Side-chain replacements in a minibinder against a Campylobacterales DUF177 domain-containing protein

Target sequence, possibly a single domain of the protein: MKIEFRKLPTVKKDFSTSLLSVKFEGTFCKISSTLAKFETTLRGTIECACCRCSETDTLDLDETFDFLVSDRVHKNEESEDLIIELNNDIIDFDEIIQSEVASFQSEYYLCDTCKENNEDFEKEF

Starting minibinder of 80 residues: GEEEEEEEEEYRRVLRQLFESARRLLELLKGMTSPEAEALREELRGQMKMYRERGGREKDPKVLRRLIRRMKRKVYRVLQ

Predicted starting complex, target first:
Amino acid sequence: MKIEFRKLPTVKKDFSTSLLSVKFEGTFCKISSTLAKFETTLRGTIECACCRCSETDTLDLDETFDFLVSDRVHKNEESEDLIIELNNDIIDFDEIIQSEVASFQSEYYLCDTCKENNEDFEKEF
Amino acid sequence: GEEEEEEEEEYRRVLRQLFESARRLLELLKGMTSPEAEALREELRGQMKMYRERGGREKDPKVLRRLIRRMKRKVYRVLQ
């Protein structure tokens, strides 16, 4: 699903889309000429892999995912808010889903077997 | 090219931010004894070790920024 940034309404509009067994739904609207606000959820299942043994597992998602979208480059790297900067004035919902899923897949995860056999992993920090 | 060099430099900058953020978050959790705080400390330390030893699984700076944001949200939720 793709939408042009300049065509976004100023009144909240509902949306629902899915990719890779993940449902991405919520509302969006423009809040200024350069910013839009998304108030969303991510629900579904994704594959993850154990950091120790690489065995595949399944992670259930039920996450609040609120963020801003901008058609300008922002240099505020210390902001707590997620700002997704657009290329070519296009909001690509599939790319947003894929990036967020990839960030979950990048989290530290140990399977049950590796948890039981965990060495003094934490003491090295 | 130039774009690849800029992305590699951005990755290194975001990776430094990941380690710095994790250290600050671990400091905020210091002394907390709840099971949620203990699990989150284990997660943060494991995350840092994974990136130190292997550079992590993900090299896209955008994805790493989302990971950093999520780590912060988890800690702040526990601190409430």

The site on the target centres on a helix running from Glu95 to Ser106 and the loop residues Glu107 and Tyr108 that follow it. Around these lie Cys51, Phe65, Leu82 and an aromatic, acidic tail from Phe121 to Phe125. The binder faces this surface with its second and third helices.

All structures and outcomes described here are computed predictions, not experimental measurements. Each variant is built on and compared with the baseline, the best design up to that point. Replaced residues always belong to the binder, and their contact partners to the target.

1. Between the baseline and the R65K variant, neither is predicted to be the better binder. Neither arginine nor lysine at this helix 3 position holds a steady contact, and the charge is conserved. Binder Glu53 newly meets target Phe125, without evident benefit, and the baseline stands.

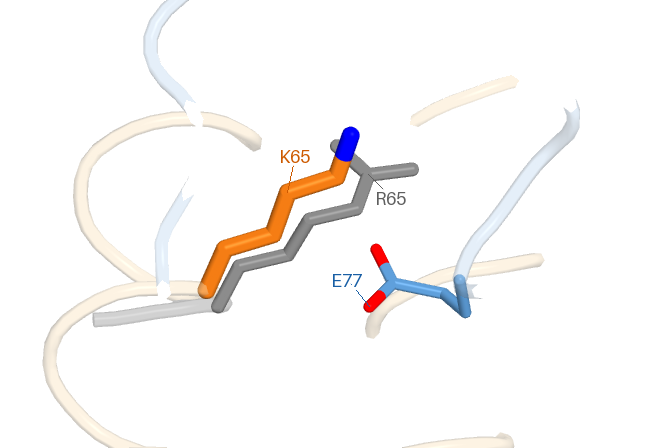
R65K is shown near target Glu77, with the old side chain in gray, the new one in orange and the target in blue. Each close-up shows one of several predicted models, with close polar atoms joined by dashes; the text goes by what most predictions agree on, which may be fewer bonds.

2. The R70E variant is predicted to bind far less strongly than the baseline. Arg70, on helix 3, forms salt bridges with target Glu100 and Glu107, hydrogen-bonds to Ser103 and rests against Phe104. The variant cannot be placed reliably on the target, probably because a carboxylate between two glutamates turns attraction into repulsion.

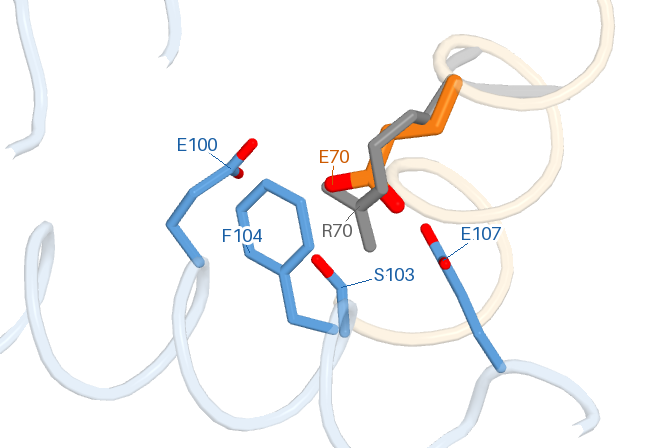
R70E is overlaid on the baseline pose, with target Glu100, Ser103, Phe104 and Glu107.

3. Following R45I+M50H, modelled binding is much weaker. In the baseline, these helix 2 residues lie against the target, Arg45 on Phe125 and Met50 on Cys51. Branched isoleucine and polar histidine may fit less well than the long, flexible originals, but no dependable complex emerges and their effects cannot be separated.

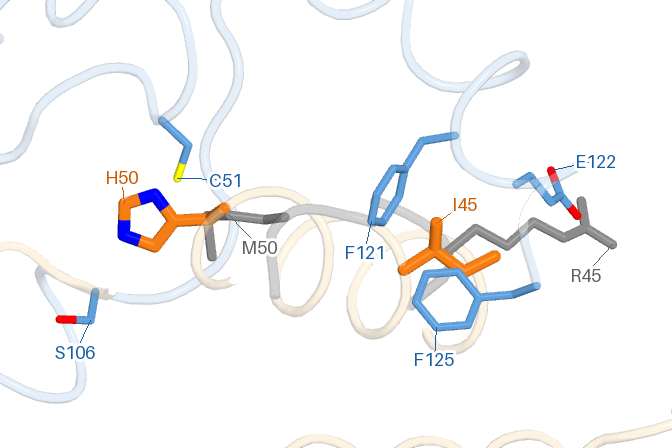
R45I+M50H is shown with target Cys51, Phe121 and Phe125.

4. V63H greatly weakens predicted affinity. Val63, on helix 3, nestles among the small side chains of target Ser99, Ala102 and Ser103. The variant's placement is uncertain, but an imidazole ring is plausibly too bulky where the two helices meet.

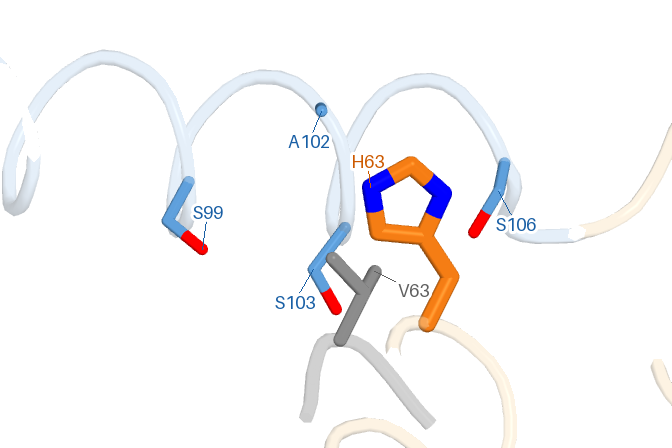
V63H is shown with target Ser99, Ala102, Ser103 and Ser106.

5. Of the baseline and the R66Q variant, the baseline is by far the better predicted binder. Arg66, on helix 3, lies across target Leu82 and Ser99, pairs with Glu100 and hydrogen-bonds to the Ile96 backbone. Shorter, neutral glutamine yields no well-defined complex, and this variant alone cannot show whether charge or packing matters more.

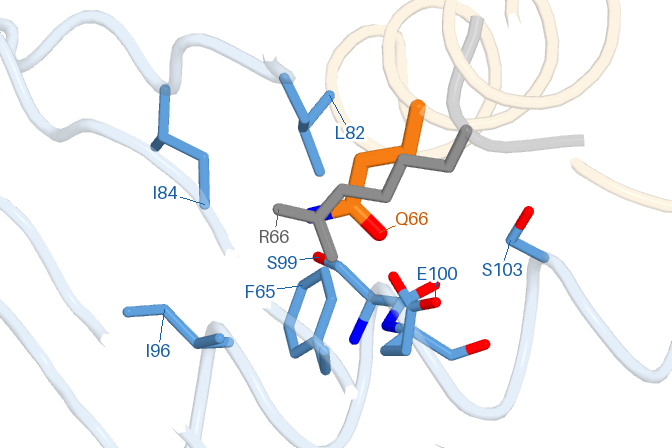
R66Q is shown with target Leu82, Ile96, Ser99 and Glu100.

6. The G46E variant is expected to bind far less strongly than the baseline. Gly46, on helix 2, only grazes target Tyr108 and Phe121. The variant has no trustworthy pose, though a reasonable inference is that glycine leaves room for these rings, which a charged side chain would crowd.

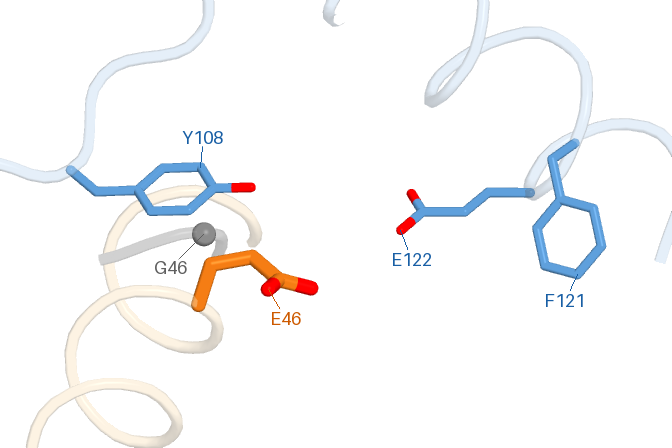
G46E is shown with target Tyr108, Phe121 and Glu122.

7. Following E43M+E53F, the binder is predicted to bind about as strongly as before. These helix 2 glutamates sit near like charges, Glu43 by target Glu107 and Glu53 by target Glu124. Met43 now brushes Tyr108, and Phe53 leans on Phe125. Exchanging both acids for nonpolar groups apparently brings little net benefit, and neither replacement is kept.

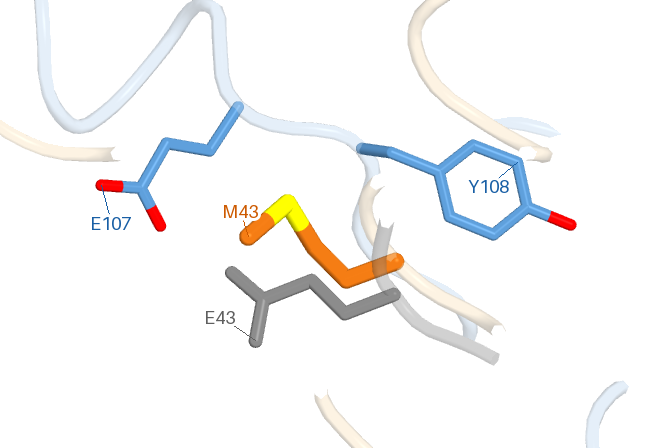
E43M is shown with target Glu107 and Tyr108.

8. R13I weakens predicted affinity. Arg13, on helix 1, makes only marginal contact with target Glu77, and the variant's binding mode is unresolved. Losing a positive charge near an acidic target may matter, but the contacts do not explain the result.

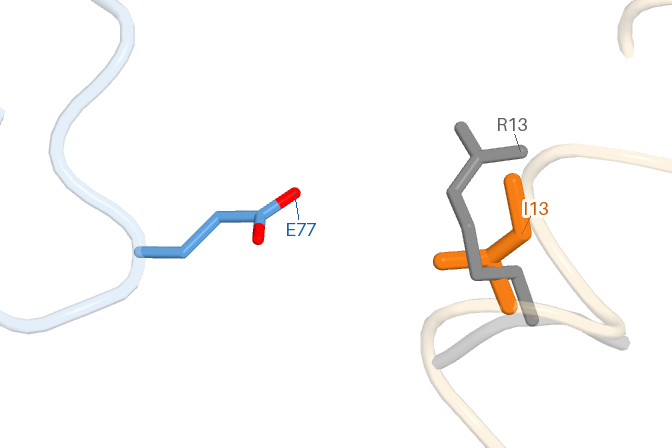
R13I is shown with target Glu77.

9. Between the baseline and the R66W variant, the predictions favor neither. Trp66 gives up arginine's salt bridge and hydrogen bond but covers target Ile84, Ile96, Ser99 and Glu100. Binder Arg70 gains a salt bridge to target Glu63, while binder Arg69 and Arg70 lose hydrogen bonds to the target backbone. Packing seems able to substitute for charge at position 66, although the baseline is unchanged.

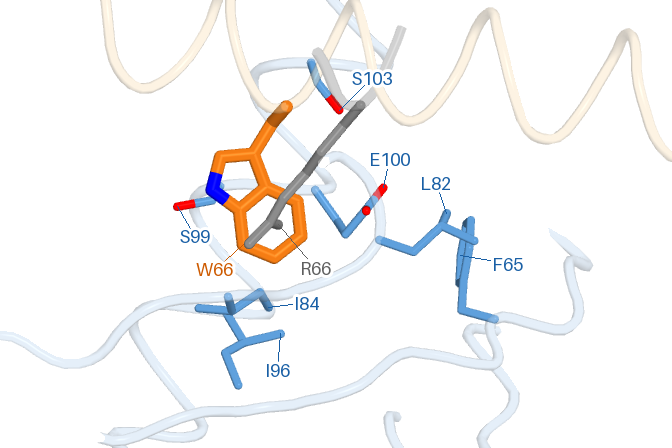
R66W is shown with target Ile84, Ile96, Ser99 and Glu100.

10. The E43K variant is predicted to bind more strongly than the baseline. Where Glu43 places a like charge beside target Glu107, Lys43 lies against that residue and forms a salt bridge. Since methionine here gives no gain alongside E53F, the benefit probably depends on adding attraction as well as removing repulsion. E43K is carried forward.

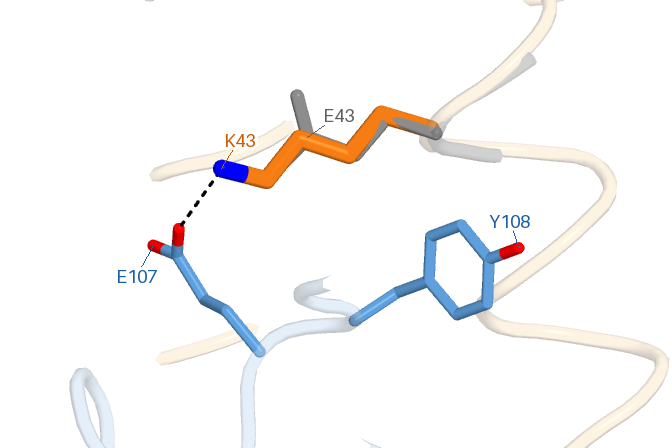
E43K is shown with target Glu107 and Tyr108.

11. Following L67M, computed binding is weaker. On helix 3, leucine and methionine both contact target Ser106 and Glu107. Nearby, however, binder Lys62 loses its salt bridge to Glu95 and binder Val63 and Arg66 lose some packing, while binder Glu58 gains contact with Ser106. The longer side chain may disturb how the helix is seated.

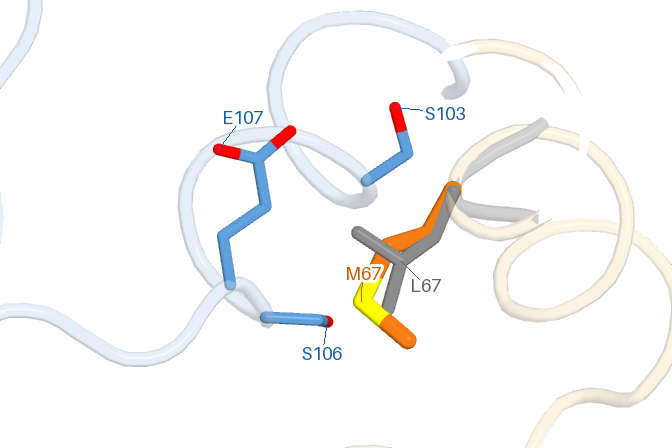
L67M is shown with target Ser103, Ser106 and Glu107.

12. R66V leaves predicted affinity about as it is and is not adopted. Val66 sits against target Ser99, Glu100 and Ser103, without arginine's polar bonds or its reach to Leu82. Binder Arg70 and Arg73 gain salt bridges to target Glu63, and binder Leu67 gains a backbone hydrogen bond with Ser103, which may offset the losses.

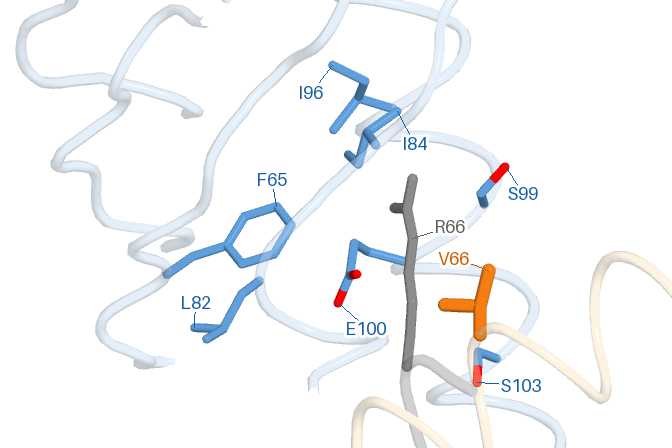
R66V is shown with target Leu82, Ser99, Glu100 and Ser103.

13. Of the baseline and the R66H variant, the better predicted binder is the variant. His66 retains contact with target Leu82, Ser99 and Glu100, adds Phe65, and exchanges the Glu100 salt bridge for a hydrogen bond. Elsewhere, binder Lys43 hydrogen-bonds to the Tyr108 backbone and binder Tyr76 to Glu80. A compact polar ring may combine packing and hydrogen bonding in a way that flexible glutamine, bulky tryptophan and nonpolar valine do not. The baseline becomes E43K+R66H.

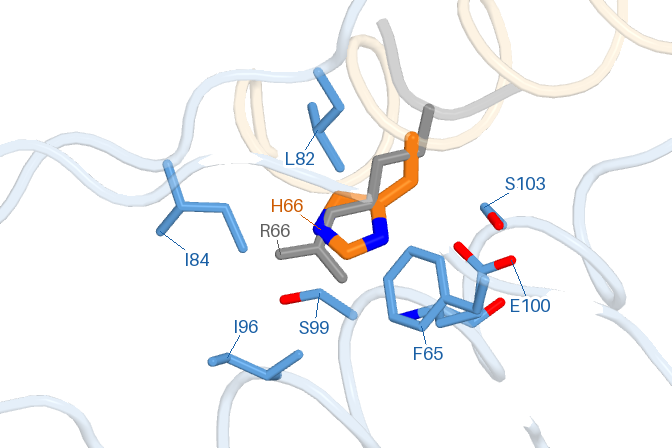
R66H is shown with target Phe65, Leu82, Ser99 and Glu100.

14. The K72Q variant is modelled as binding about as strongly as the baseline. On helix 3, a salt bridge to target Glu80 gives way to a glancing contact with Ser79. Binder Arg69 and Met71 gain contacts while binder Lys43 and Gln47 lose some. The salt bridge appears dispensable, but the replacement is not retained.

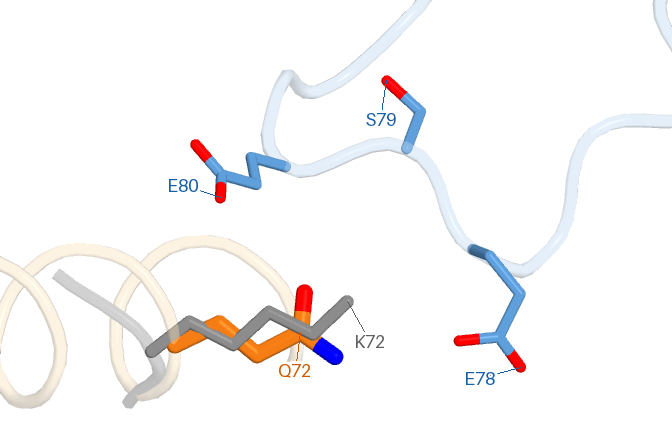
K72Q is shown with target Glu78, Ser79 and Glu80.

15. Following K49L+L67R, predicted binding is far weaker. In the baseline, Lys49 on helix 2 bonds to both the side chain and backbone of target Glu122 and lies on Phe125, while Leu67 meets Glu107. Leucine cannot reproduce those polar bonds, and arginine may crowd position 67, where methionine is also unfavorable. No reliable pose results, and either replacement could be responsible.

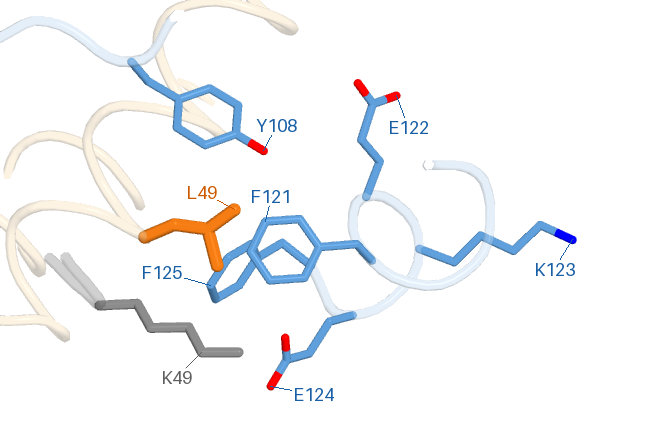
K49L is shown with target Phe121, Glu122, Glu124 and Phe125.

16. R70E, now made on E43K+R66H, again sharply weakens predicted affinity. Baseline Arg70 still bridges target Glu100 and Glu107 and touches Ser103 and Phe104, whereas the variant has no convincing placement. The gains at positions 43 and 66 evidently cannot compensate for reversing this charge.

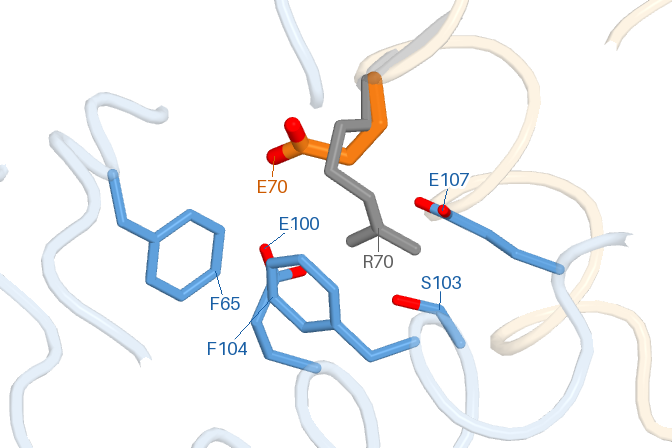
R70E is overlaid on the baseline pose, with target Phe65, Glu100, Phe104 and Glu107.

17. Between the baseline and the Y51S+K62R variant, neither is expected to bind better. Tyr51, on helix 2, only skims target Ser106, and serine makes no lasting contact. Arg62, on helix 3, preserves lysine's salt bridge to Glu95. Losing a marginal contact while conserving a charge plausibly costs little, and the baseline stays.

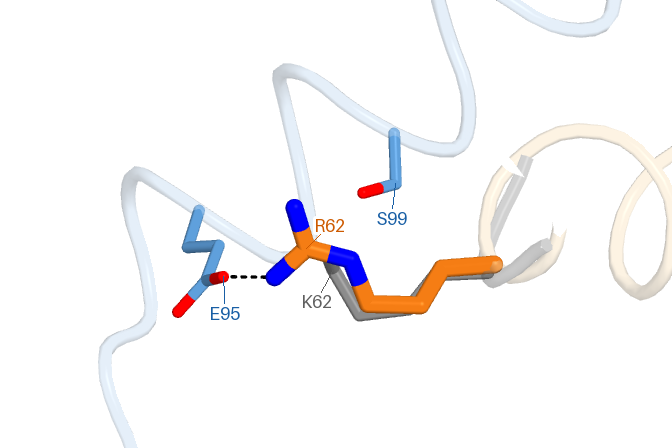
K62R is shown with target Glu95 and Ser99.

18. The R70F variant is predicted to bind much less strongly than the baseline. Phenylalanine could in principle pack beside target Phe104, but it cannot pair with Glu100 or Glu107, and no credible complex is obtained. Together with R70E, this suggests that position 70 needs a positive charge, and that bulk alone is insufficient.

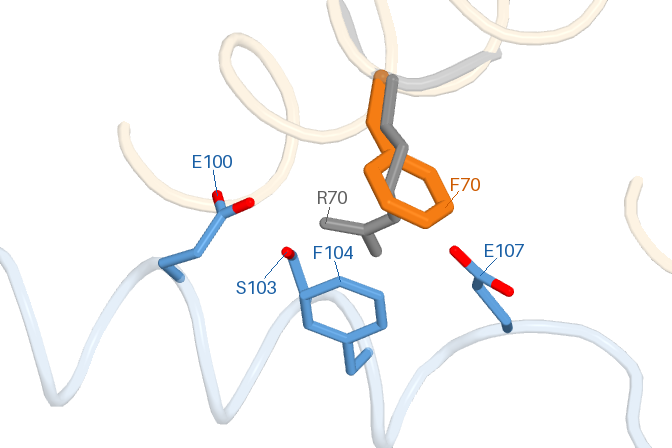
R70F is overlaid on the baseline pose, with target Glu100, Ser103, Phe104 and Glu107.

19. Following R65K+R69A, the binder is predicted to bind more strongly, and both helix 3 replacements are kept. Position 65 remains at the fringe of target Leu82, while Ala69 keeps arginine's contact with Leu82 but no longer reaches target Phe65. Binder Lys43 also loses its packing on Glu107 and its bond to Tyr108, so the contacts do not explain the gain. The neutral result of R65K alone hints at a benefit from shortening residue 69, but that comparison involves an earlier baseline.

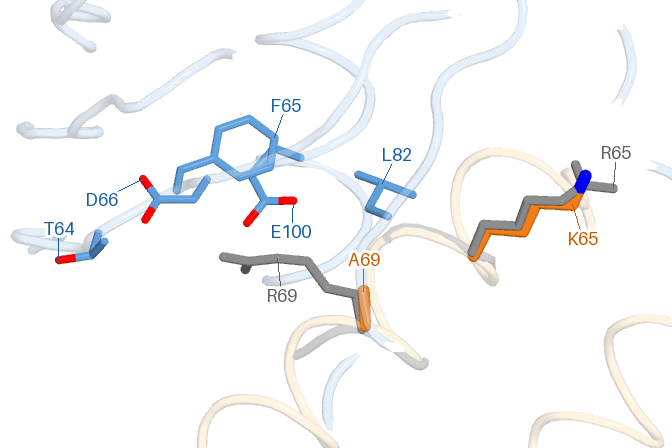
R65K+R69A is shown with target Thr64, Phe65, Asp66 and Leu82.

The best design overall is E43K+R65K+R66H+R69A, which has a confidently modelled interface and is predicted to bind far better than the starting design.

Final sequence: GEEEEEEEEEYRRVLRQLFESARRLLELLKGMTSPEAEALREKLRGQMKMYRERGGREKDPKVLKHLIARMKRKVYRVLQ

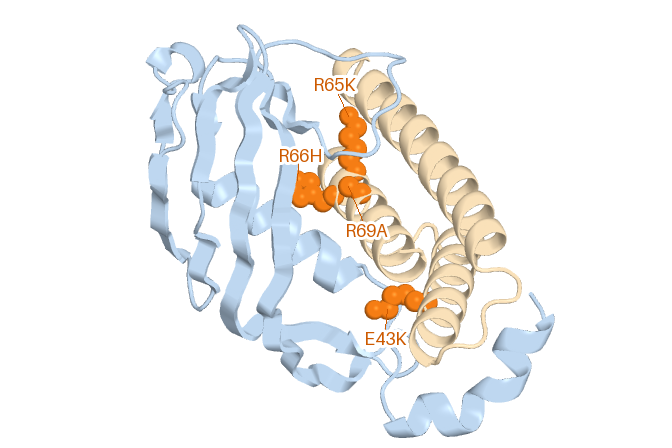
The final complex is shown with the target in pale blue, the binder in pale orange and the side chains that differ from the start as orange spheres.

The predictions favor a binder that meets this target's acidic residues with well-placed positive charges: Arg70 between target Glu100 and Glu107, Lys43 beside Glu107, and lysine or arginine at position 62 facing Glu95. Along the target helix they favor the close fit of binder Val63 and Leu67, with histidine at position 66 to pack against target Phe65 and Leu82 while hydrogen-bonding to Glu100. Alanine suits position 69, at least alongside Lys65. On helix 2, the favored design retains Gly46 near the target's aromatic rings, Gln47 bonded to the target backbone, Met50 on Cys51, and Arg45 and Lys49 against the tail, although of these only Gly46 is tested alone.

The predictions disfavor glutamate or phenylalanine at binder position 70, histidine at 63, glutamate at 46, glutamine at 66, methionine at 67 and isoleucine at 13, as well as the pairs R45I+M50H and K49L+L67R. Placement of charge appears to matter more than its total, since the favored design gives up the arginines at positions 66 and 69 while keeping the one at 70.